# Reading a minibinder interface on 4-hydroxybenzoyl-CoA thioesterase

Target, 4-hydroxybenzoyl-CoA thioesterase from Bacillales: MKQNEFQLRVNFGDTDAAGIVYYPNYFKWFDIAGHQFFRSIGLSPAKLMKEQNIILPLLDVGCTFERPLYYDDIITIKTTAEEVNRKTIKLRHEVFRQDVRTGHGFELRGWVKEENGRMFAVPIPDDVRQLLEEDGVGACVHMNPLLNA

Starting minibinder, 93 residues: GFTLEVSSDDGAVRASARREGGILTLRISYPLESLEDAAAAKARVRRVARRVIRRLRRRFPQDTAPVRRDEIADAFDLRARMLVSPSPYADLQ

This is the structural model for those sequences.
Amino acid sequence: MKQNEFQLRVNFGDTDAAGIVYYPNYFKWFDIAGHQFFRSIGLSPAKLMKEQNIILPLLDVGCTFERPLYYDDIITIKTTAEEVNRKTIKLRHEVFRQDVRTGHGFELRGWVKEENGRMFAVPIPDDVRQLLEEDGVGACVHMNPLLNA
Amino acid sequence: GFTLEVSSDDGAVRASARREGGILTLRISYPLESLEDAAAAKARVRRVARRVIRRLRRRFPQDTAPVRRDEIADAFDLRARMLVSPSPYADLQ
Repeated sequence: MKQNEFQLRVNFGDTDAAGIVYYPNYFKWFDIAGHQFFRSIGLSPAKLMKEQNIILPLLDVGCTFERPLYYDDIITIKTTAEEVNRKTIKLRHEVFRQDVRTGHGFELRGWVKEENGRMFAVPIPDDVRQLLEEDGVGACVHMNPLLNA
Repeated sequence: GFTLEVSSDDGAVRASARREGGILTLRISYPLESLEDAAAAKARVRRVARRVIRRLRRRFPQDTAPVRRDEIADAFDLRARMLVSPSPYADLQ
């Protein structure tokens, strides 16, 4: 299954008065990491909308908060395509400070066509399914580094 | 510890908040087959979020540790905004 890593620094605005991360920020971070995941495999949500009228609505989300995070912590969010169903994609997110997991969760997104203000789920194309089910890390890969190797 | 589970009248939209062993778990789900109209989906999710908030306030009249009631309420409110806005770019406008 495809994977991606996204790293950020916890900003002061992400924390409460005690400097502890405010729970809603995990959902914000999952949304950002999910977009980076799709972008890393050439399925940018903006491009899907513009070129194919495909949107990725969030149908189901969960988060388990295991350890506190603090202002100025550097975190890594590891995102995996955990399930690729007929019309939905489940992403798993794991949040790390260094080697310690601080929380985990998931996002279930529909593969949805938008036309004239209506939304309806359509089957995920076979080539998209293959990209998601392949093992490895999504990344911007320049052809030049491969040619120079 | 506590467990709170709430659903819409038809049972299709569901939300839960659970604290066990110092670990908090939050979830809210909306069935794919009901996703037809963004405004209707938004209204359903917001109704469930408001039910969660009302039940949290009734069960925990004051916002005290280990129950961080207002943070849980804000998490469900943010989730409702994200669900009924299928494109994150729509929420940035």

The binder's third strand pairs with the target strand running from L59 to F65. Its second helix lies against target Y22, Y23, P24 and F27, and a loop reaches target M119. All structures and binding outcomes here are computed, not measured in experiments.

## Trial 1: V84L

Q: If the binder carried V84L, would its predicted binding get stronger?

A: Yes, it is predicted to get stronger. In a binder loop, V84 makes no steady target contact, whereas leucine rests against target P57 and M119. Its extra carbon probably brings this nonpolar patch within reach. V84L is carried forward as the running best.

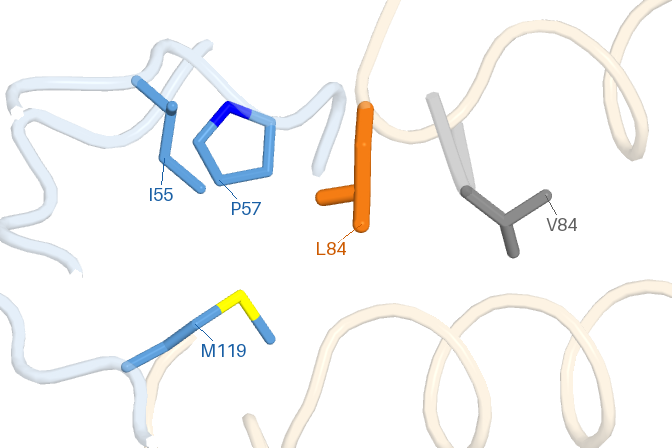
V84L near target I55, P57 and M119, with the old binder laid onto the new pose (old side chain gray, new orange, target residues blue). Only one of the repeated predictions is pictured each time, with dashes for its possible hydrogen bonds; the text counts only contacts that most of the models share.

## Trial 2: I28M + S34D

Q: Is it true that I28M + S34D would leave predicted binding unaffected?

A: No, predicted binding rises greatly. Binder strand position 28 keeps its backbone hydrogen bond with target V61, and loop position 34 still has no steady contact. Elsewhere, binder L32 gains target K87 and T88, while several contacts with target L58 disappear. These shifts do not readily explain the gain, and neither replacement can be credited alone. Both are kept.

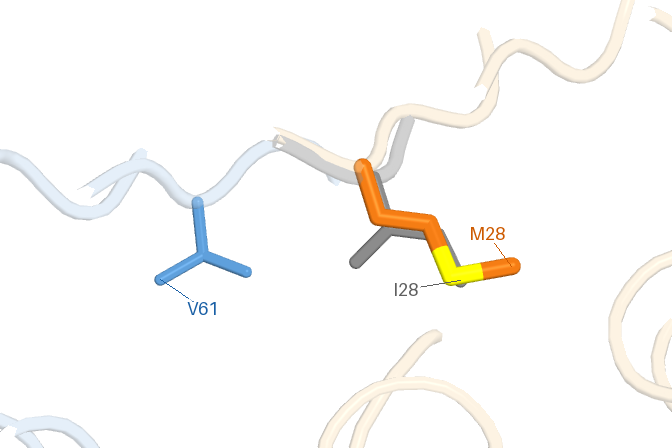
I28M beside target V61.

## Trial 3: R68S

Q: Does R68S leave modelled binding better or worse than the running best?

A: Worse, in the model. Binder loop residue R68 forms a salt bridge with target D16, hydrogen-bonds to the target's V21 backbone and Y23, and lies against that tyrosine. Serine, uncharged and probably too short, keeps none of this. R68 stays.

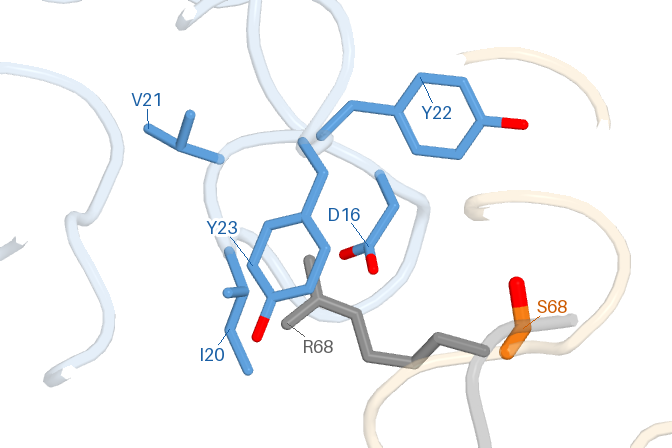
R68S with target D16, I20, V21, Y22 and Y23.

## Trial 4: L83I + P88D

Q: Would L83I + P88D make predicted binding any different from the running best?

A: Yes, it is predicted to be weaker. Binder loop position 83 trades packing against target L58 and L59 for a backbone hydrogen bond with the former. Binder position 88 loses a glancing contact with target D31. Poorer packing or a second acid near that aspartate could be responsible, but the effects are not separated. Neither replacement is kept.

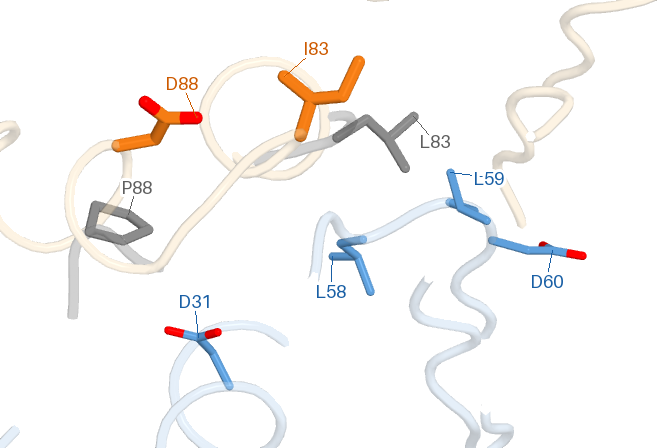
L83I + P88D with target D31, L58, L59 and D60.

## Trial 5: R27W

Q: If the binder carried R27W, would its computed binding get stronger?

A: No, computed binding weakens sharply instead. On the binder's third strand, R27 forms a salt bridge with target D60 and lies against target G62 and F106. Tryptophan retains only the phenylalanine contact, suggesting that aromatic bulk cannot substitute for the charge pair. R27 stays.

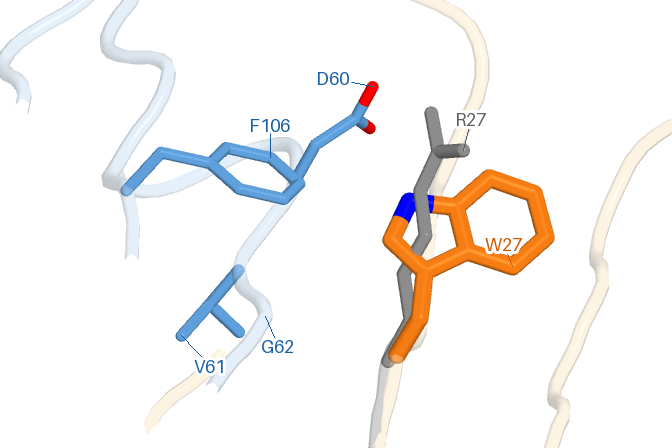
R27W with target D60, V61, G62 and F106.

## Trial 6: R79M

Q: Is it true that R79M would leave predicted binding unaffected?

A: No, predicted binding rises. From the binder's second helix, both side chains touch target F27 and V61, but uncharged methionine probably suits these nonpolar neighbours better. Binder D34 also gains target F120 and A121, and binder S85 gains a backbone hydrogen bond with target L58. R79M joins the running best.

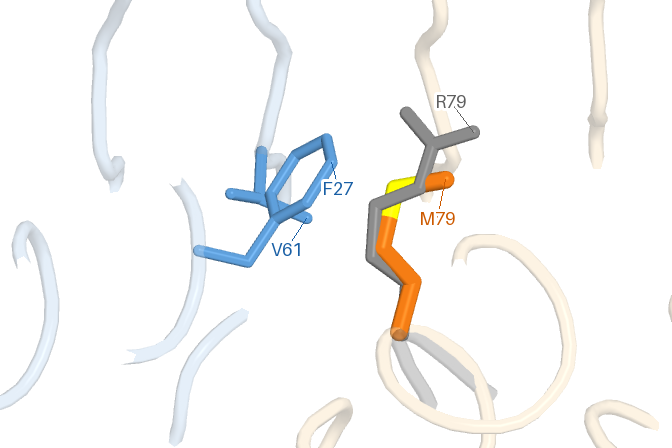
R79M with target F27 and V61.

## Trial 7: L83M

Q: Does L83M leave predicted binding better or worse than the running best?

A: Neither; predicted binding looks about equal. Methionine covers target L58 and L59 as leucine does, so either nonpolar chain seems to serve this loop position. The binder keeps L83.

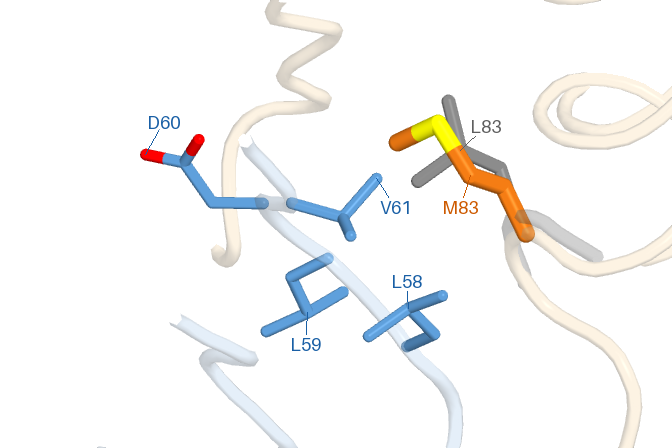
L83M with target L58, L59, D60 and V61.

## Trial 8: A38V

Q: Would A38V make modelled binding any different from the running best?

A: No, the model shows essentially no difference. In the binder's first helix, valine preserves alanine's backbone hydrogen bond with target G117 and contact with target M119. It adds packing against target G117 and R118 without evident benefit. A38 stays.

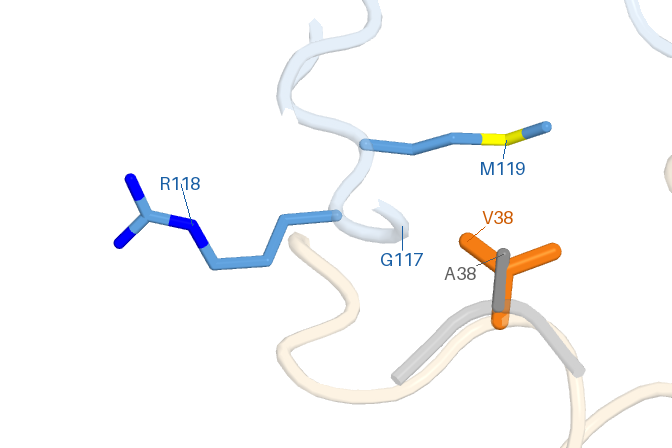
A38V with target G117, R118 and M119.

## Trial 9: I72F + S85Y

Q: If the binder carried I72F + S85Y, would its predicted binding get stronger?

A: No, it is predicted to weaken instead. Binder helix position 72 still touches target Y23, and loop position 85 keeps its backbone hydrogen bonds to target L58 and R109. Binder L26 loses target F27, and binder D34 loses its contacts. The larger rings may disturb the fit, but the cause is unclear. Both replacements are dropped.

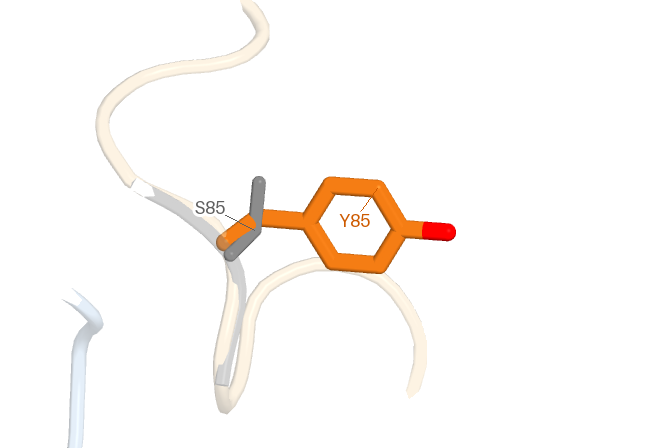
S85Y, with no target residue close enough to draw.

## Trial 10: R19K

Q: Is it true that R19K would leave computed binding unaffected?

A: Yes, computed binding is essentially unaffected. On the binder's second strand, R19 hydrogen-bonds to target Y23, while lysine finds no steady partner. That bond appears dispensable, though R19 is retained.

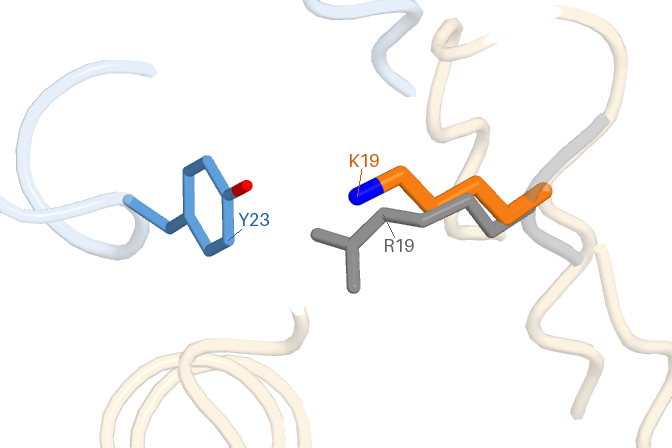
R19K near target Y23.

## Trial 11: E71V

Q: Does E71V leave predicted binding better or worse than the running best?

A: Neither; the predictions are about equal. Valine keeps the second helix against target Y22 and Y23 and removes a negative charge near target D16. However, glutamate's hydrogen bond to the target Y23 backbone goes, as do two made by binder R68. Relief and loss may cancel. E71 stays.

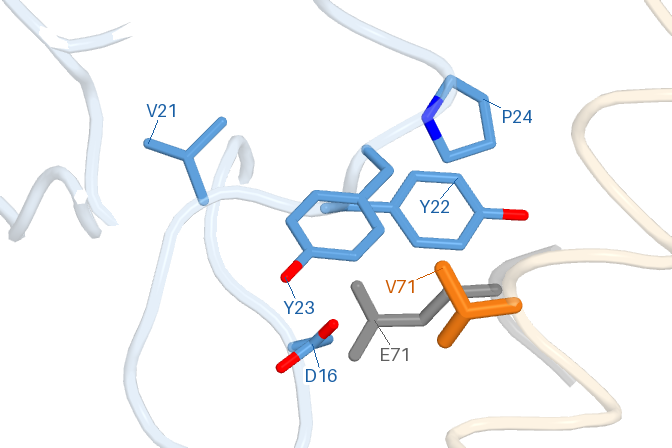
E71V with target D16, V21, Y22, Y23 and P24.

## Trial 12: Y89P

Q: Would Y89P make expected binding any different from the running best?

A: No, essentially no difference is expected. Binder loop residue Y89 touches target I32 and hydrogen-bonds through its backbone to target D31. Proline only grazes target H35, so those contacts seem to contribute little. Y89 stays.

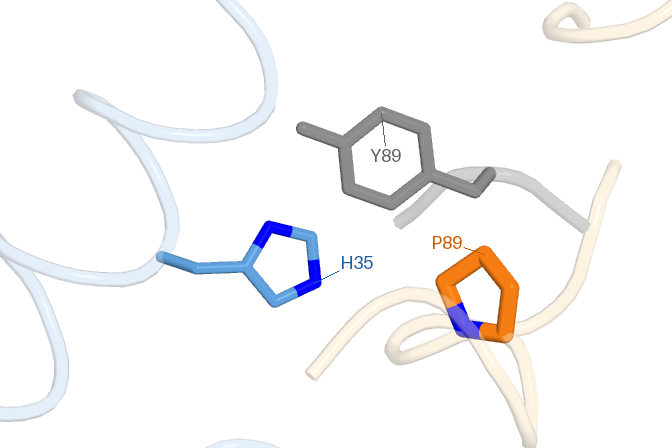
Y89P near target H35, with the old binder laid onto the new pose.

## Trial 13: L24D + L26H

Q: If the binder carried L24D + L26H, would its predicted binding get stronger?

A: No, it is predicted to weaken greatly. These third-strand leucines together cover target Y23, F27 and F65 and pair through their backbones with target F65 and C63. The variant cannot be placed reliably, so its contacts are unknown. Polar side chains probably suit this aromatic patch poorly, though neither replacement is tested alone. Both leucines stay.

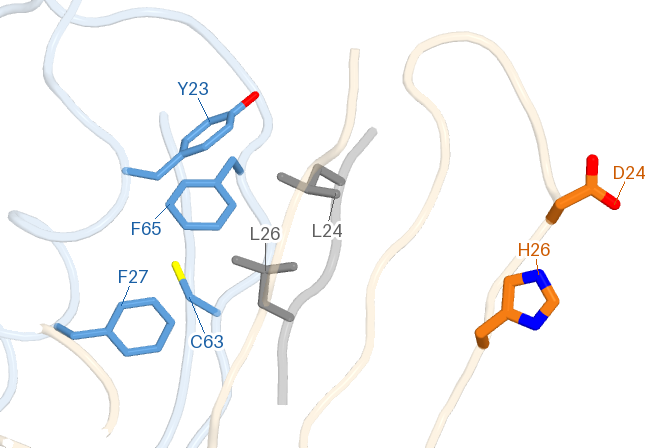
L24D + L26H laid onto the earlier design's pose, with target Y23, F27, C63 and F65.

## Trial 14: Y30E

Q: Is it true that Y30E would leave modelled binding unaffected?

A: Yes, it is essentially unaffected in the model. Both residues make the strand's backbone hydrogen bond with target L59, which may explain why the side chain matters little. Y30 stays.

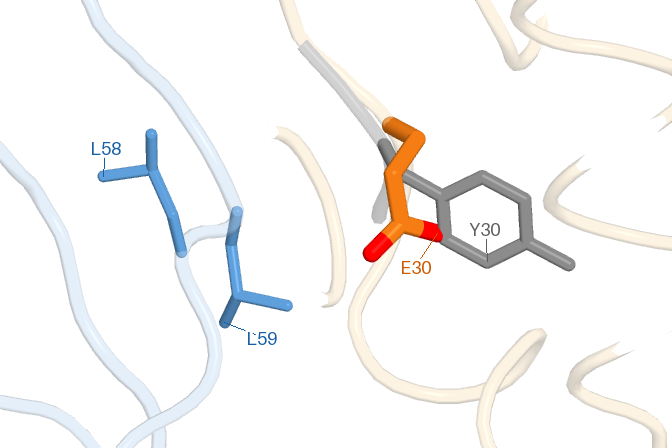
Y30E with target L58 and L59.

## Trial 15: P31N + E36K

Q: Does P31N + E36K leave predicted binding better or worse than the running best?

A: Neither; predicted binding looks about equal. Binder loop position 31 loses a faint contact with target L59, and position 36 exchanges its salt bridge with target R118 for a light touch. Neither contact appears essential. The pair is not kept.

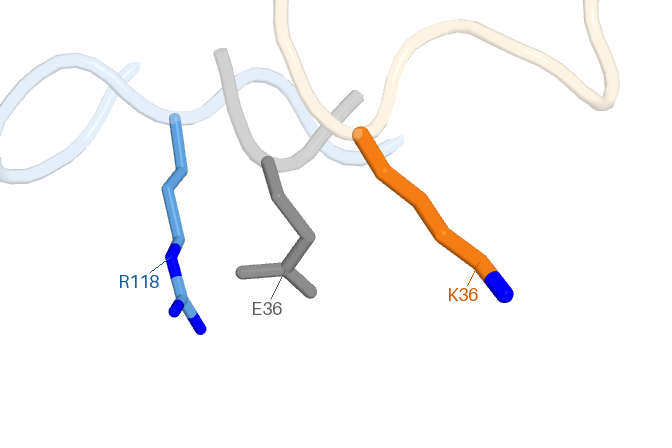
E36K near target R118.

## Trial 16: E36Q

Q: Would E36Q make computed binding any different from the running best?

A: No, computed binding is essentially the same. Glutamine gives up the salt bridge and merely brushes target R118. Together with the lysine variant, this suggests that the loop's charge pair adds little. E36 stays.

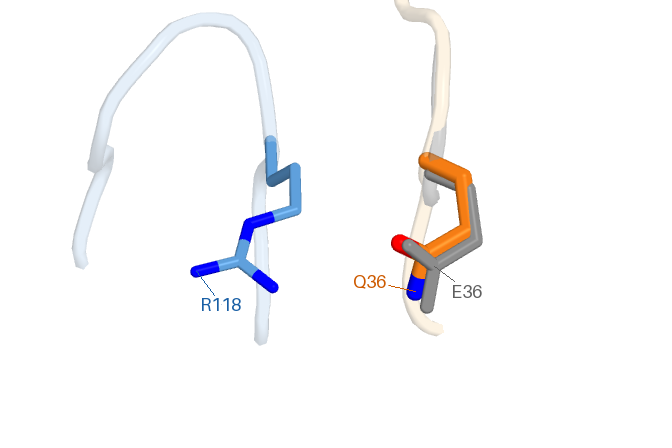
E36Q near target R118.

## What this target wants from a binder

The overall best design carries I28M + S34D + R79M + V84L and is predicted to bind far better than the start, with a confidently modelled interface.

Final sequence: GFTLEVSSDDGAVRASARREGGILTLRMSYPLEDLEDAAAAKARVRRVARRVIRRLRRRFPQDTAPVRRDEIADAFDLMARMLLSPSPYADLQ

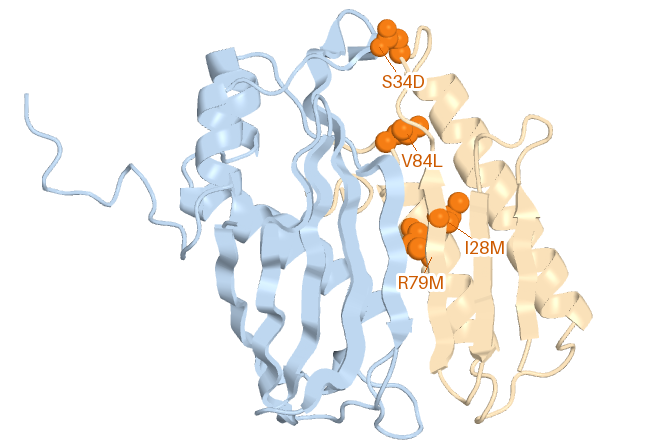
The final complex, with the target pale blue, the binder pale orange and side chains that differ from the start as orange spheres.

The predictions favor a binder strand paired along target L59 to F65, with nonpolar side chains at binder 24 and 26 and arginine at 27 facing target D60. They also favor arginine over serine at binder 68, beside target Y23, and methionine over arginine at binder 79, against target F27 and V61.

In the following binder loop, leucine or methionine suits 83. Leucine is preferred to valine at 84, although the final model shows only a backbone hydrogen bond there, to target L58. Binder M28 and D34 are supported only as a pair. Binder positions 19, 30, 31, 36, 38, 71 and 89 tolerate the replacements tried.

The predictions argue against making both strand leucines polar, giving up the arginine contacts at binder 27 or 68, and using L83I + P88D or I72F + S85Y.